# Shaping a Minibinder Against a Stress Protein

A phenylalanine at the very end of the chain marks the binding site on this target, a stress protein. A 92-residue minibinder gathers several side chains around that ring, lays its first helix across a target helix, and runs its tail along a target strand.

Target sequence: MRKTSKFFVSSVIATSMVAAPLSLTTFGQTAEAATTTGVDGSVSIDPVAIADKIEQAVKSSQNRDGFVKNAAYSAFYEAGQNYNVVVQNLSQDHDFSGLNNVVYYDSVEYDGITFGIWVFEDGTFVNNGDGGYINWTFVGSFDREEGSGTVDFHKRF

Starting binder: QDEDEDEDEDLDQDFLMMLDMMLHDLKEFAENIVTDEESRRLIEEAREAHRQAAENGDEAAFERLKSLMSQIRRLNGLRPVRYMNFFLPKKR

This is the structural model for those sequences.
């Protein structure tokens, strides 16, 4: 029983809506509202909390390999394990254009090197550079041929 | 031996973290995703395999857990999973 009120009207409602909206309610907005579900990715992530955990990884890691892993885990856990994560040394050639529904991206420096961190629903990431785990890692639901720079990610749930 | 110790310690941590991620996923499936008896039975088998892998480092149990996770996902319209890169690839 959704109050319905029928009225929701989010972006329009300044003041004028005060008079009407409560009654309109509205409707079949569920399809549009559903865009706030895990599909659009805005639900259940806190980008400030994710950034804080990544900064903790910067401060606590003893080497680059450990940082890459710690950053990936921290983002993965802080996003509720609902999304896939890639951490990639940005100086290595890579292609993130195949990723879908990126809900968080940031770059962070560790030991003078800049890494990108993507949190996303699914799709393909390609590392065309050095494949050593000091340069990248990933966590979540994926298929990958051993040693390949191409990772095919799938929805976590 | 020192080099081996460091590498072995990291692998143990990676293994335990992967098991923790899988346990989380089993809980999500059990509570929020599966609706059929076959999936529930596979989840119980996966929980047991998880306990064996976690308590004893049992690699056969871990392989069974991975297979069960893939079956559960497939029955529910999802693709198979690998969780983390660094447990599976061999170093060169």

Each variant is built on the running best and compared with it. However plausible they seem, all structures and binding effects described here are computed, not measured.

## 1. Variant R82G/M84I/L88R

Probably, R82G/M84I/L88R leaves the binder holding the target more tightly. In the binder's tail, G82 keeps the backbone hydrogen bond to target F142 but gives up arginine's other contacts. I84 only grazes target Y73, where methionine packs, and R88 sits near the like charge of target K69. These contacts do not explain the gain, but all three mutations carry forward.

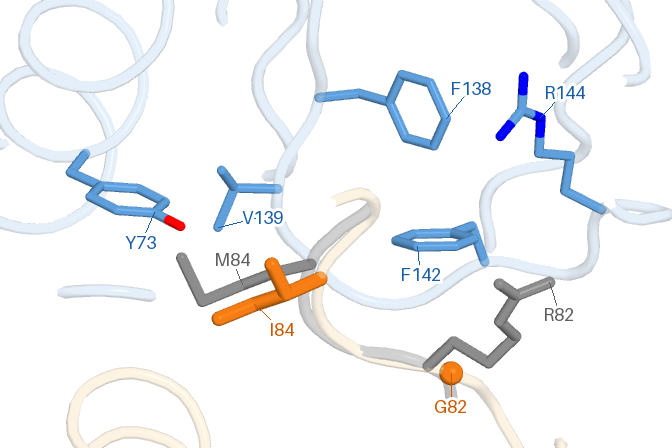
R82G and M84I are shown with old side chains in gray, new ones in orange, and target residues, including Y73, F142 and R144, in blue. The close-ups each come from a single predicted structure, whose polar contacts are dashed; the text counts only contacts that most of the models share.

## 2. Variant E28Q/R79P/R88A

With E28Q/R79P/R88A, binding is expected to decrease relative to the running best. Q28, in the first helix, still rests on target F157. In the tail, P79 keeps contact with target H154 but loses a salt bridge to target D143, while A88 makes no lasting contact. Proline may restrict the tail's backbone unfavorably, though its effect is not isolated.

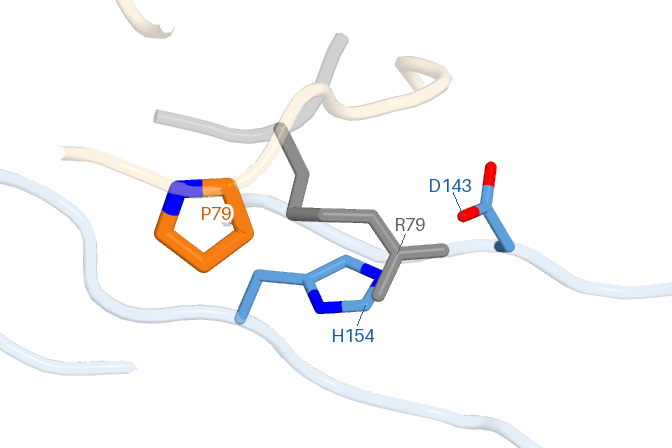
R79P is shown beside target D143 and H154.

## 3. Variant D10E/D20M/V81G

The D10E/D20M/V81G variant is predicted to be a stronger binder than the running best. In the first helix, the longer E10 turns a glancing contact with target K69 into a salt bridge, and M20 replaces a hydrogen bond to target Y77 with packing. G81 loosens the tail's contact with target S141, F142 and H154. Better reach to the lysine may contribute, and all three mutations are kept.

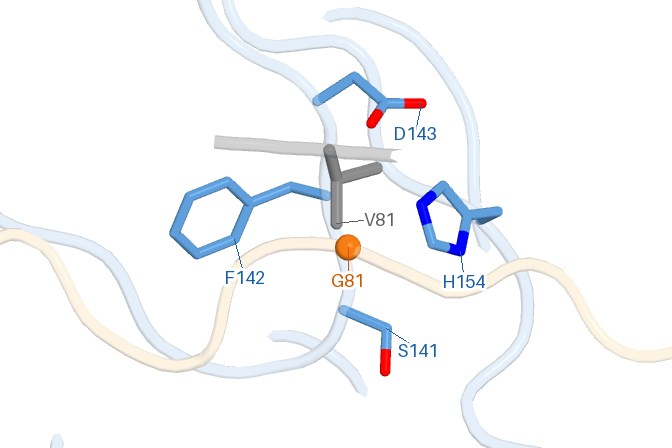
V81G is shown with target S141, F142, D143 and H154.

## 4. Variant D12L/E28V/I84V

Set against the running best, D12L/E28V/I84V is modelled as a stronger binder. Where aspartate has no stable partner, binder L12 packs against target V12 and S16. Binder V28 and V84 preserve packing on target F157 and Y73, respectively. The binder shifts, bringing its L11 onto target F8. Added nonpolar contact along the first helix is a plausible cause, and this variant becomes the running best.

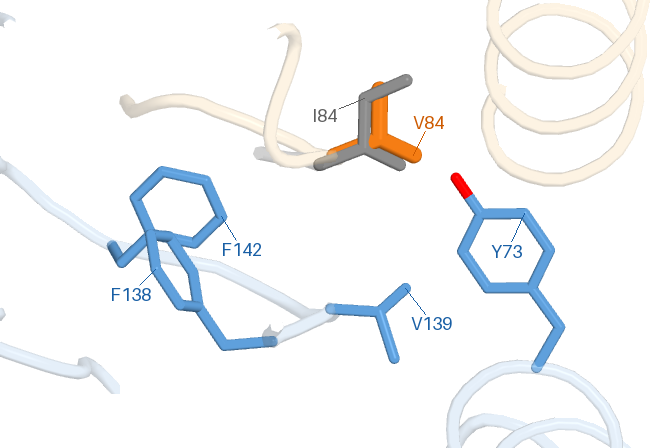
I84V is shown near target Y73, F138 and F142, with the old binder laid onto the new pose.

## 5. Variant D14Y/N85Q

Following D14Y/N85Q, the complex shows impaired binding in the prediction. Binder D14 forms a salt bridge with target K69 and a hydrogen bond with target Y73, and tyrosine keeps neither. In the tail, Q85 retains target F138 and R144 but loses hydrogen bonds to Y133 and T137 as the pose changes. Both positions may suit short polar side chains, and the running best stands.

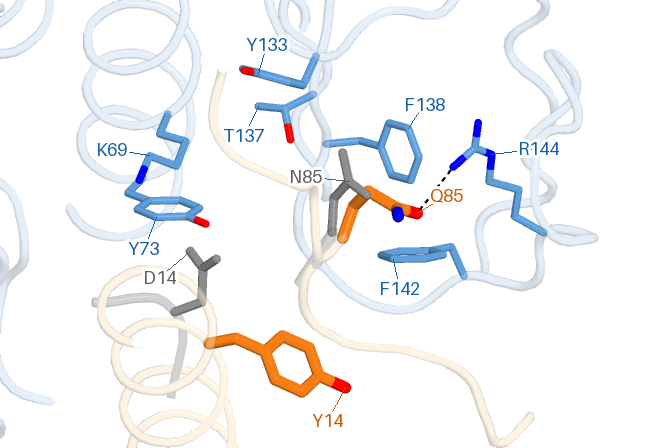
D14Y and N85Q are shown with target K69, Y73, Y133, T137, F138 and R144.

## 6. Variant F15S/A53L/L78E

F15S/A53L/L78E is predicted to leave the binder holding the target far less tightly. Beforehand, binder F15 packs against target V12, A53 in the second helix brushes target I13, and loop residue L78 lies on target F157. The variant cannot be placed reliably, so its contacts are unknown. Putting a charge against the terminal ring could be costly, as could removing the binder's F15 ring.

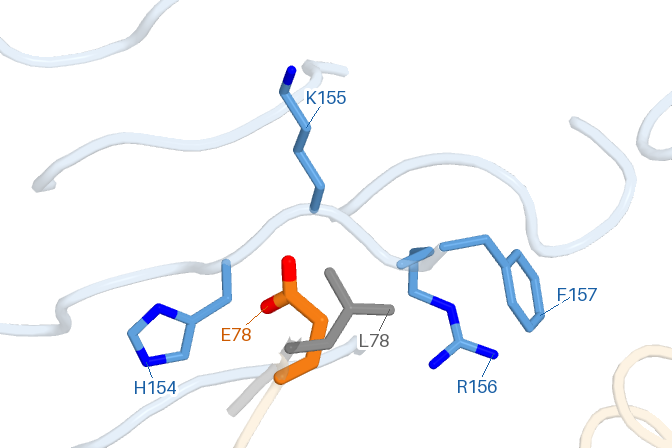
L78E is shown with target H154, K155, R156 and F157.

## 7. Variant H24N/F29R/P89R

Once H24N/F29R/P89R is introduced, binding is expected to fall far below that of the running best. Before mutation, binder H24 meets target T35 and Q81, binder F29 packs against target F157, and the tail's P89 skims target Y133. No dependable arrangement emerges afterward. One possible cause is that charged arginine poorly replaces a nonpolar partner of F157.

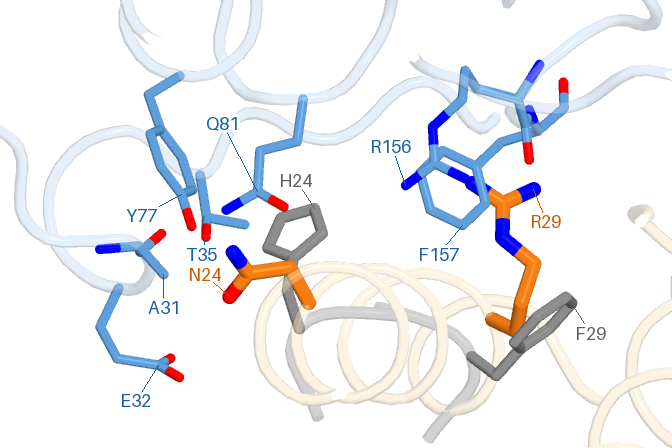
H24N and F29R are shown near target T35, Q81 and F157, with the variant laid onto the earlier design's pose.

## 8. Variant D8I/E55K/R79I

The D8I/E55K/R79I variant is about the same as the running best in predicted binding. Binder position 8 loses faint contacts with target F8 and V12, and position 55 still grazes target M17. Binder I79 keeps packing on target H154 but loses the hydrogen bond to it and salt bridges to target D143 and D152. Those bridges may be dispensable, unless the other mutations compensate. The variant is not adopted.

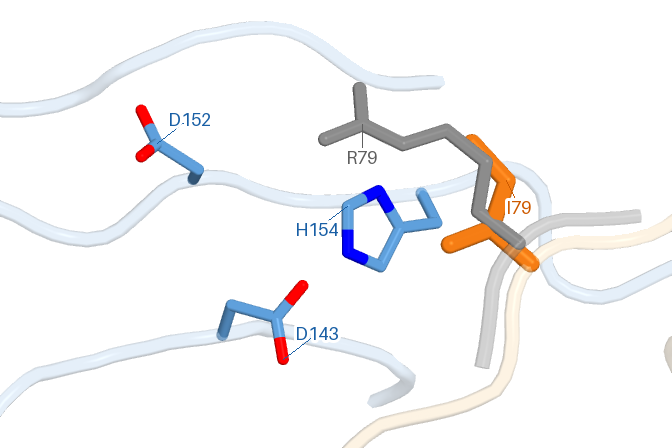
R79I is shown with target D143, D152 and H154.

## 9. Variant A54S/Y83D/F86Y

Compared with the running best, A54S/Y83D/F86Y is computed to be a much weaker binder. In the tail, D83 loses tyrosine's backbone hydrogen bond to target G140, and position 86 moves from the edge of target Y133 onto target F76. Binder S54 loses only marginal contacts. The binder repositions, suggesting that the Y83 side chain may help align the tail even though its bond uses the backbone.

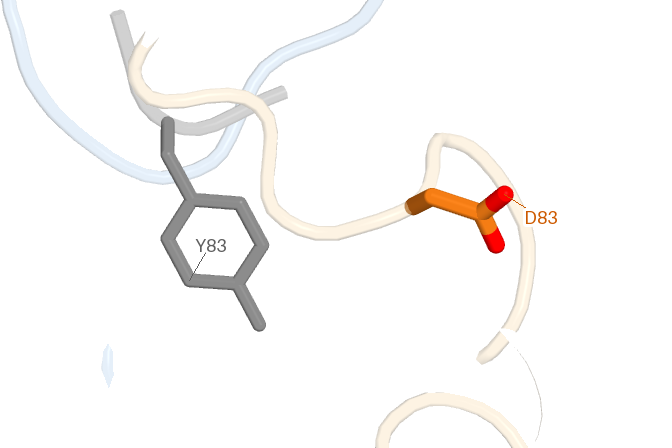
Y83D is shown with the old binder laid onto the new pose and no target residue close enough to draw.

## 10. Variant M21F/I33Y/Y83S

Following M21F/I33Y/Y83S, predicted binding is severely impaired. In the first helix, M21 fits against target F76, V139 and G140, whereas phenylalanine leaves G140 and picks up Y73 and Q81 in a shifted pose. Binder Y33 keeps target F157 but loses V39, and binder S83 loses the backbone bond to target G140. A rigid ring may fit less well than flexible methionine, though the loosened tail could also be responsible.

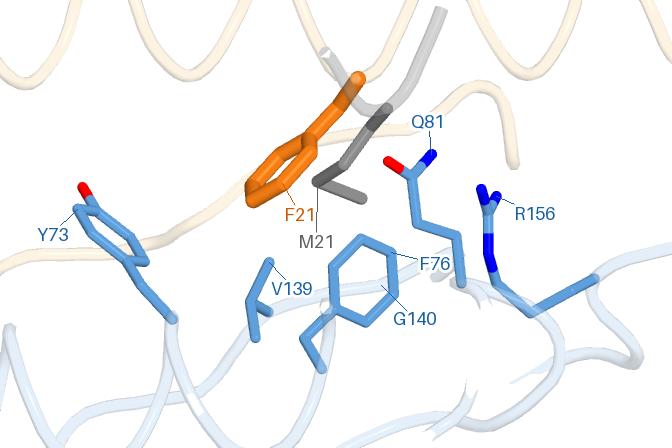
M21F is shown among target Y73, F76, Q81, V139 and G140.

## 11. Variant A54V/F62S

A54V/F62S probably tightens binding, according to the prediction. In the second helix, position 54 exchanges light contact with target I13 and M17 for light contact with target F7 and F8. In the third, S62 gives up phenylalanine's packing on target I13. The pose shifts and other packing disappears, so the contacts offer no clear explanation. Both mutations carry forward.

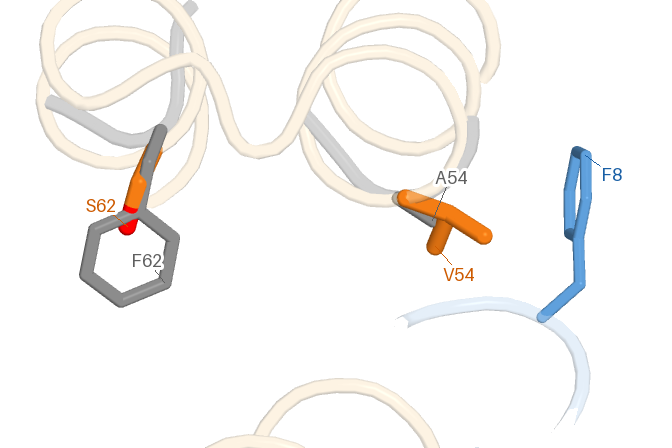
A54V and F62S are shown with target F8, with the old binder laid onto the new pose.

## 12. Variant V28M/G82I/N85W

With V28M/G82I/N85W, binding is expected to drop sharply relative to the running best. Binder M28 stays on target F157, and binder I82 adds packing to its backbone bond with target F142. Binder W85 lies against target F138 and F142 but forfeits asparagine's hydrogen bonds to T137, F138 and R144. The added bulk may displace the binder while failing to replace that polar network.

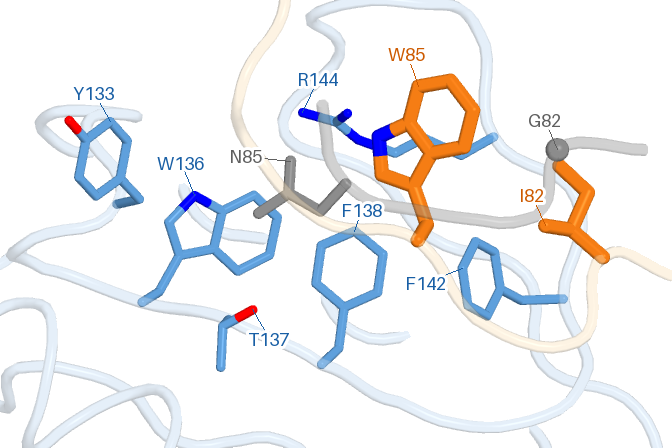
G82I and N85W are shown with target T137, F138, F142 and R144.

## 13. Variant D14S/Y83Q

The D14S/Y83Q variant is predicted to be a far weaker binder than the running best. It alters both the helix residue that bonds to target K69 and Y73 and the tail residue that pairs with target G140. Its position on the target is too uncertain to assign contacts. Neutral serine cannot form aspartate's salt bridge, which may account for part of the loss.

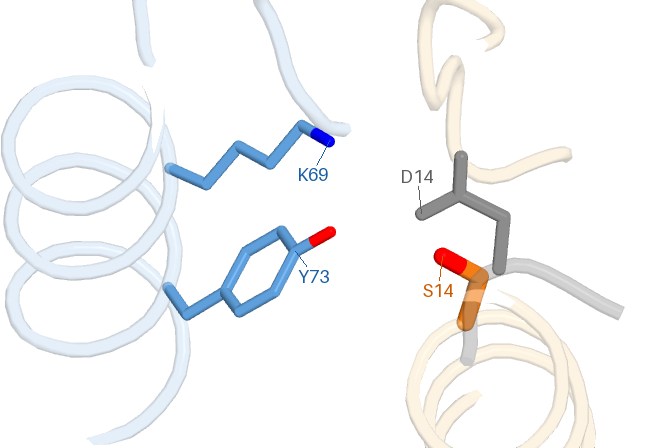
D14S is shown beside target K69 and Y73.

## 14. Variant D14E/H24Y

Set against the running best, D14E/H24Y is modelled as a much weaker binder. Binder E14 keeps the salt bridge to target K69 but loses the hydrogen bond to Y73. Farther along the helix, Y24 retains histidine's contact with target Q81 and adds T35, G80 and F157 as the binder moves. Side-chain size may matter at either position, since preserving charge and adding contacts do not suffice.

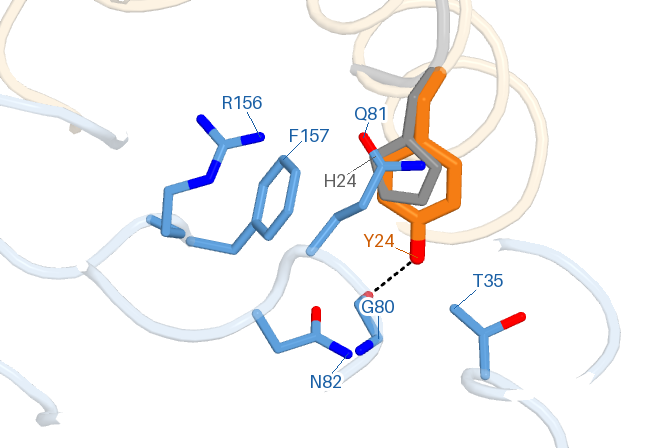
H24Y is shown near target T35, G80, Q81 and F157, with the old binder laid onto the new pose.

## 15. Variant D14N/M21F/L78E

Following D14N/M21F/L78E, the complex shows greatly impaired computed binding. The mutations remove the charge facing target K69, put a ring where methionine meets target F76 and V139, and replace a leucine on target F157 with an acid. Any of these could contribute, and no trustworthy pose is available to show what happens.

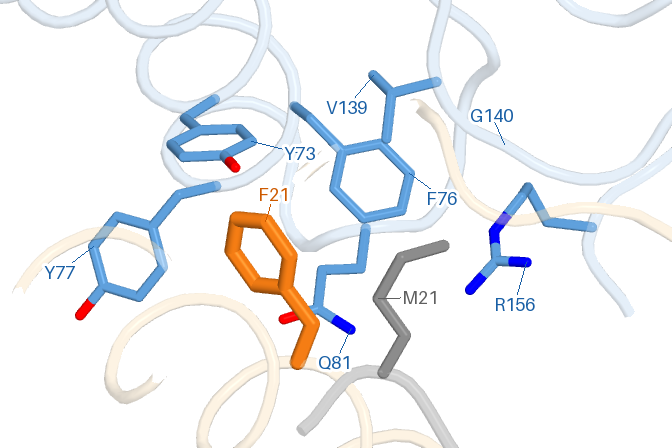
M21F is shown with target Y73, F76, Y77, V139 and G140.

## 16. Variant M20I/M21Y

M20I/M21Y is predicted to leave the binder attached much less tightly. Binder I20 loses only light contacts with target Y77 and Q81. Binder Y21 keeps target F76 and V139 but trades G140 for Q81, and the binder's M17 comes off target F76. The same changes accompany phenylalanine in variant 10, suggesting that a ring here pushes the helix out of place.

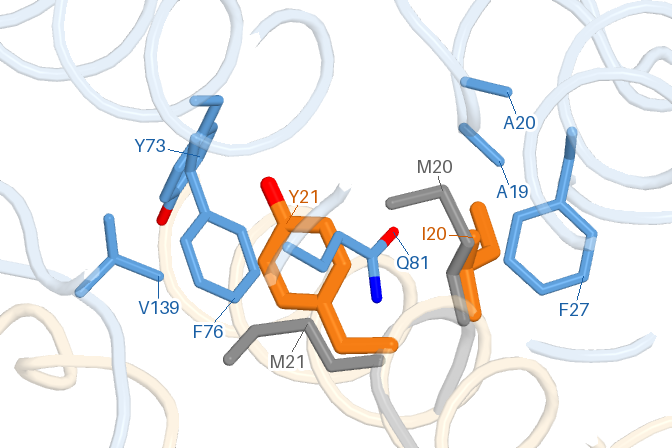
M20I and M21Y are shown near target F76, Q81 and V139, with the old binder laid onto the new pose.

## 17. Variant F29Y/F86L/R88K

Once F29Y/F86L/R88K is introduced, binding is expected to decrease steeply relative to the running best. Binder Y29 still meets target F157, but in the altered pose binder R73 loses its hydrogen bonds to the backbone of target K155 and R156. In the tail, L86 and K88 lose backbone hydrogen bonds to target Y133, and K88 lacks arginine's salt bridge to target E146. These conservative changes may disturb both ends of the site, and none is kept.

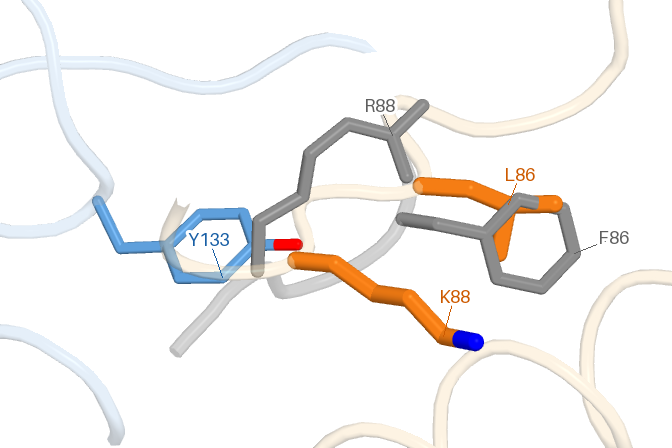
F86L and R88K are shown with target Y133, with the old binder laid onto the new pose.

## What the target wants from a binder

The overall best is variant 11, which carries D10E/D12L/D20M/E28V/A54V/F62S/V81G/R82G/M84V/L88R relative to the start. It is predicted to bind far better than the starting design, with a confidently modelled interface.

Final binder: QDEDEDEDEELLQDFLMMLMMMLHDLKVFAENIVTDEESRRLIEEAREAHRQAVENGDEAASERLKSLMSQIRRLNGLRPGGYVNFFRPKKR

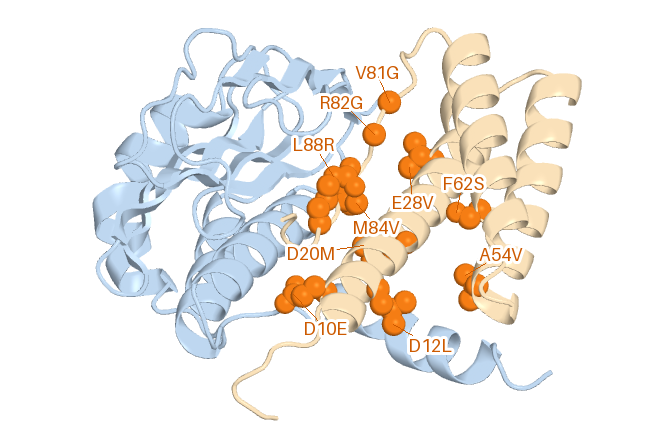
The final complex is shown with the target in pale blue, the binder in pale orange, and side chains that differ from the start as orange spheres.

Because the mutations come in groups, preferences at single positions remain inferences. Along the binder's first helix, the predictions favor glutamate at 10 and aspartate at 14 facing target K69, leucine at 12, and flexible methionines at 17 and 21 against target F76. Around target F157, they favor the binder's nonpolar V28, F29, I33 and L78, with binder D25 pairing with target R156.

In the tail, they favor G82 and Y83 bonding to the backbone of target F142 and G140, a compact polar N85 for target T137, F138 and R144, and R88 reaching target E146. Binder position 79 appears able to do without its charge.

Predicted binding is poorer in variants with a ring at binder position 21, a charge at 29 or 78, or any tested replacement of D14, H24, Y83 or N85. Overall, the predictions favor a nonpolar cradle for the terminal phenylalanine and well-matched polar bonds over extra bulk.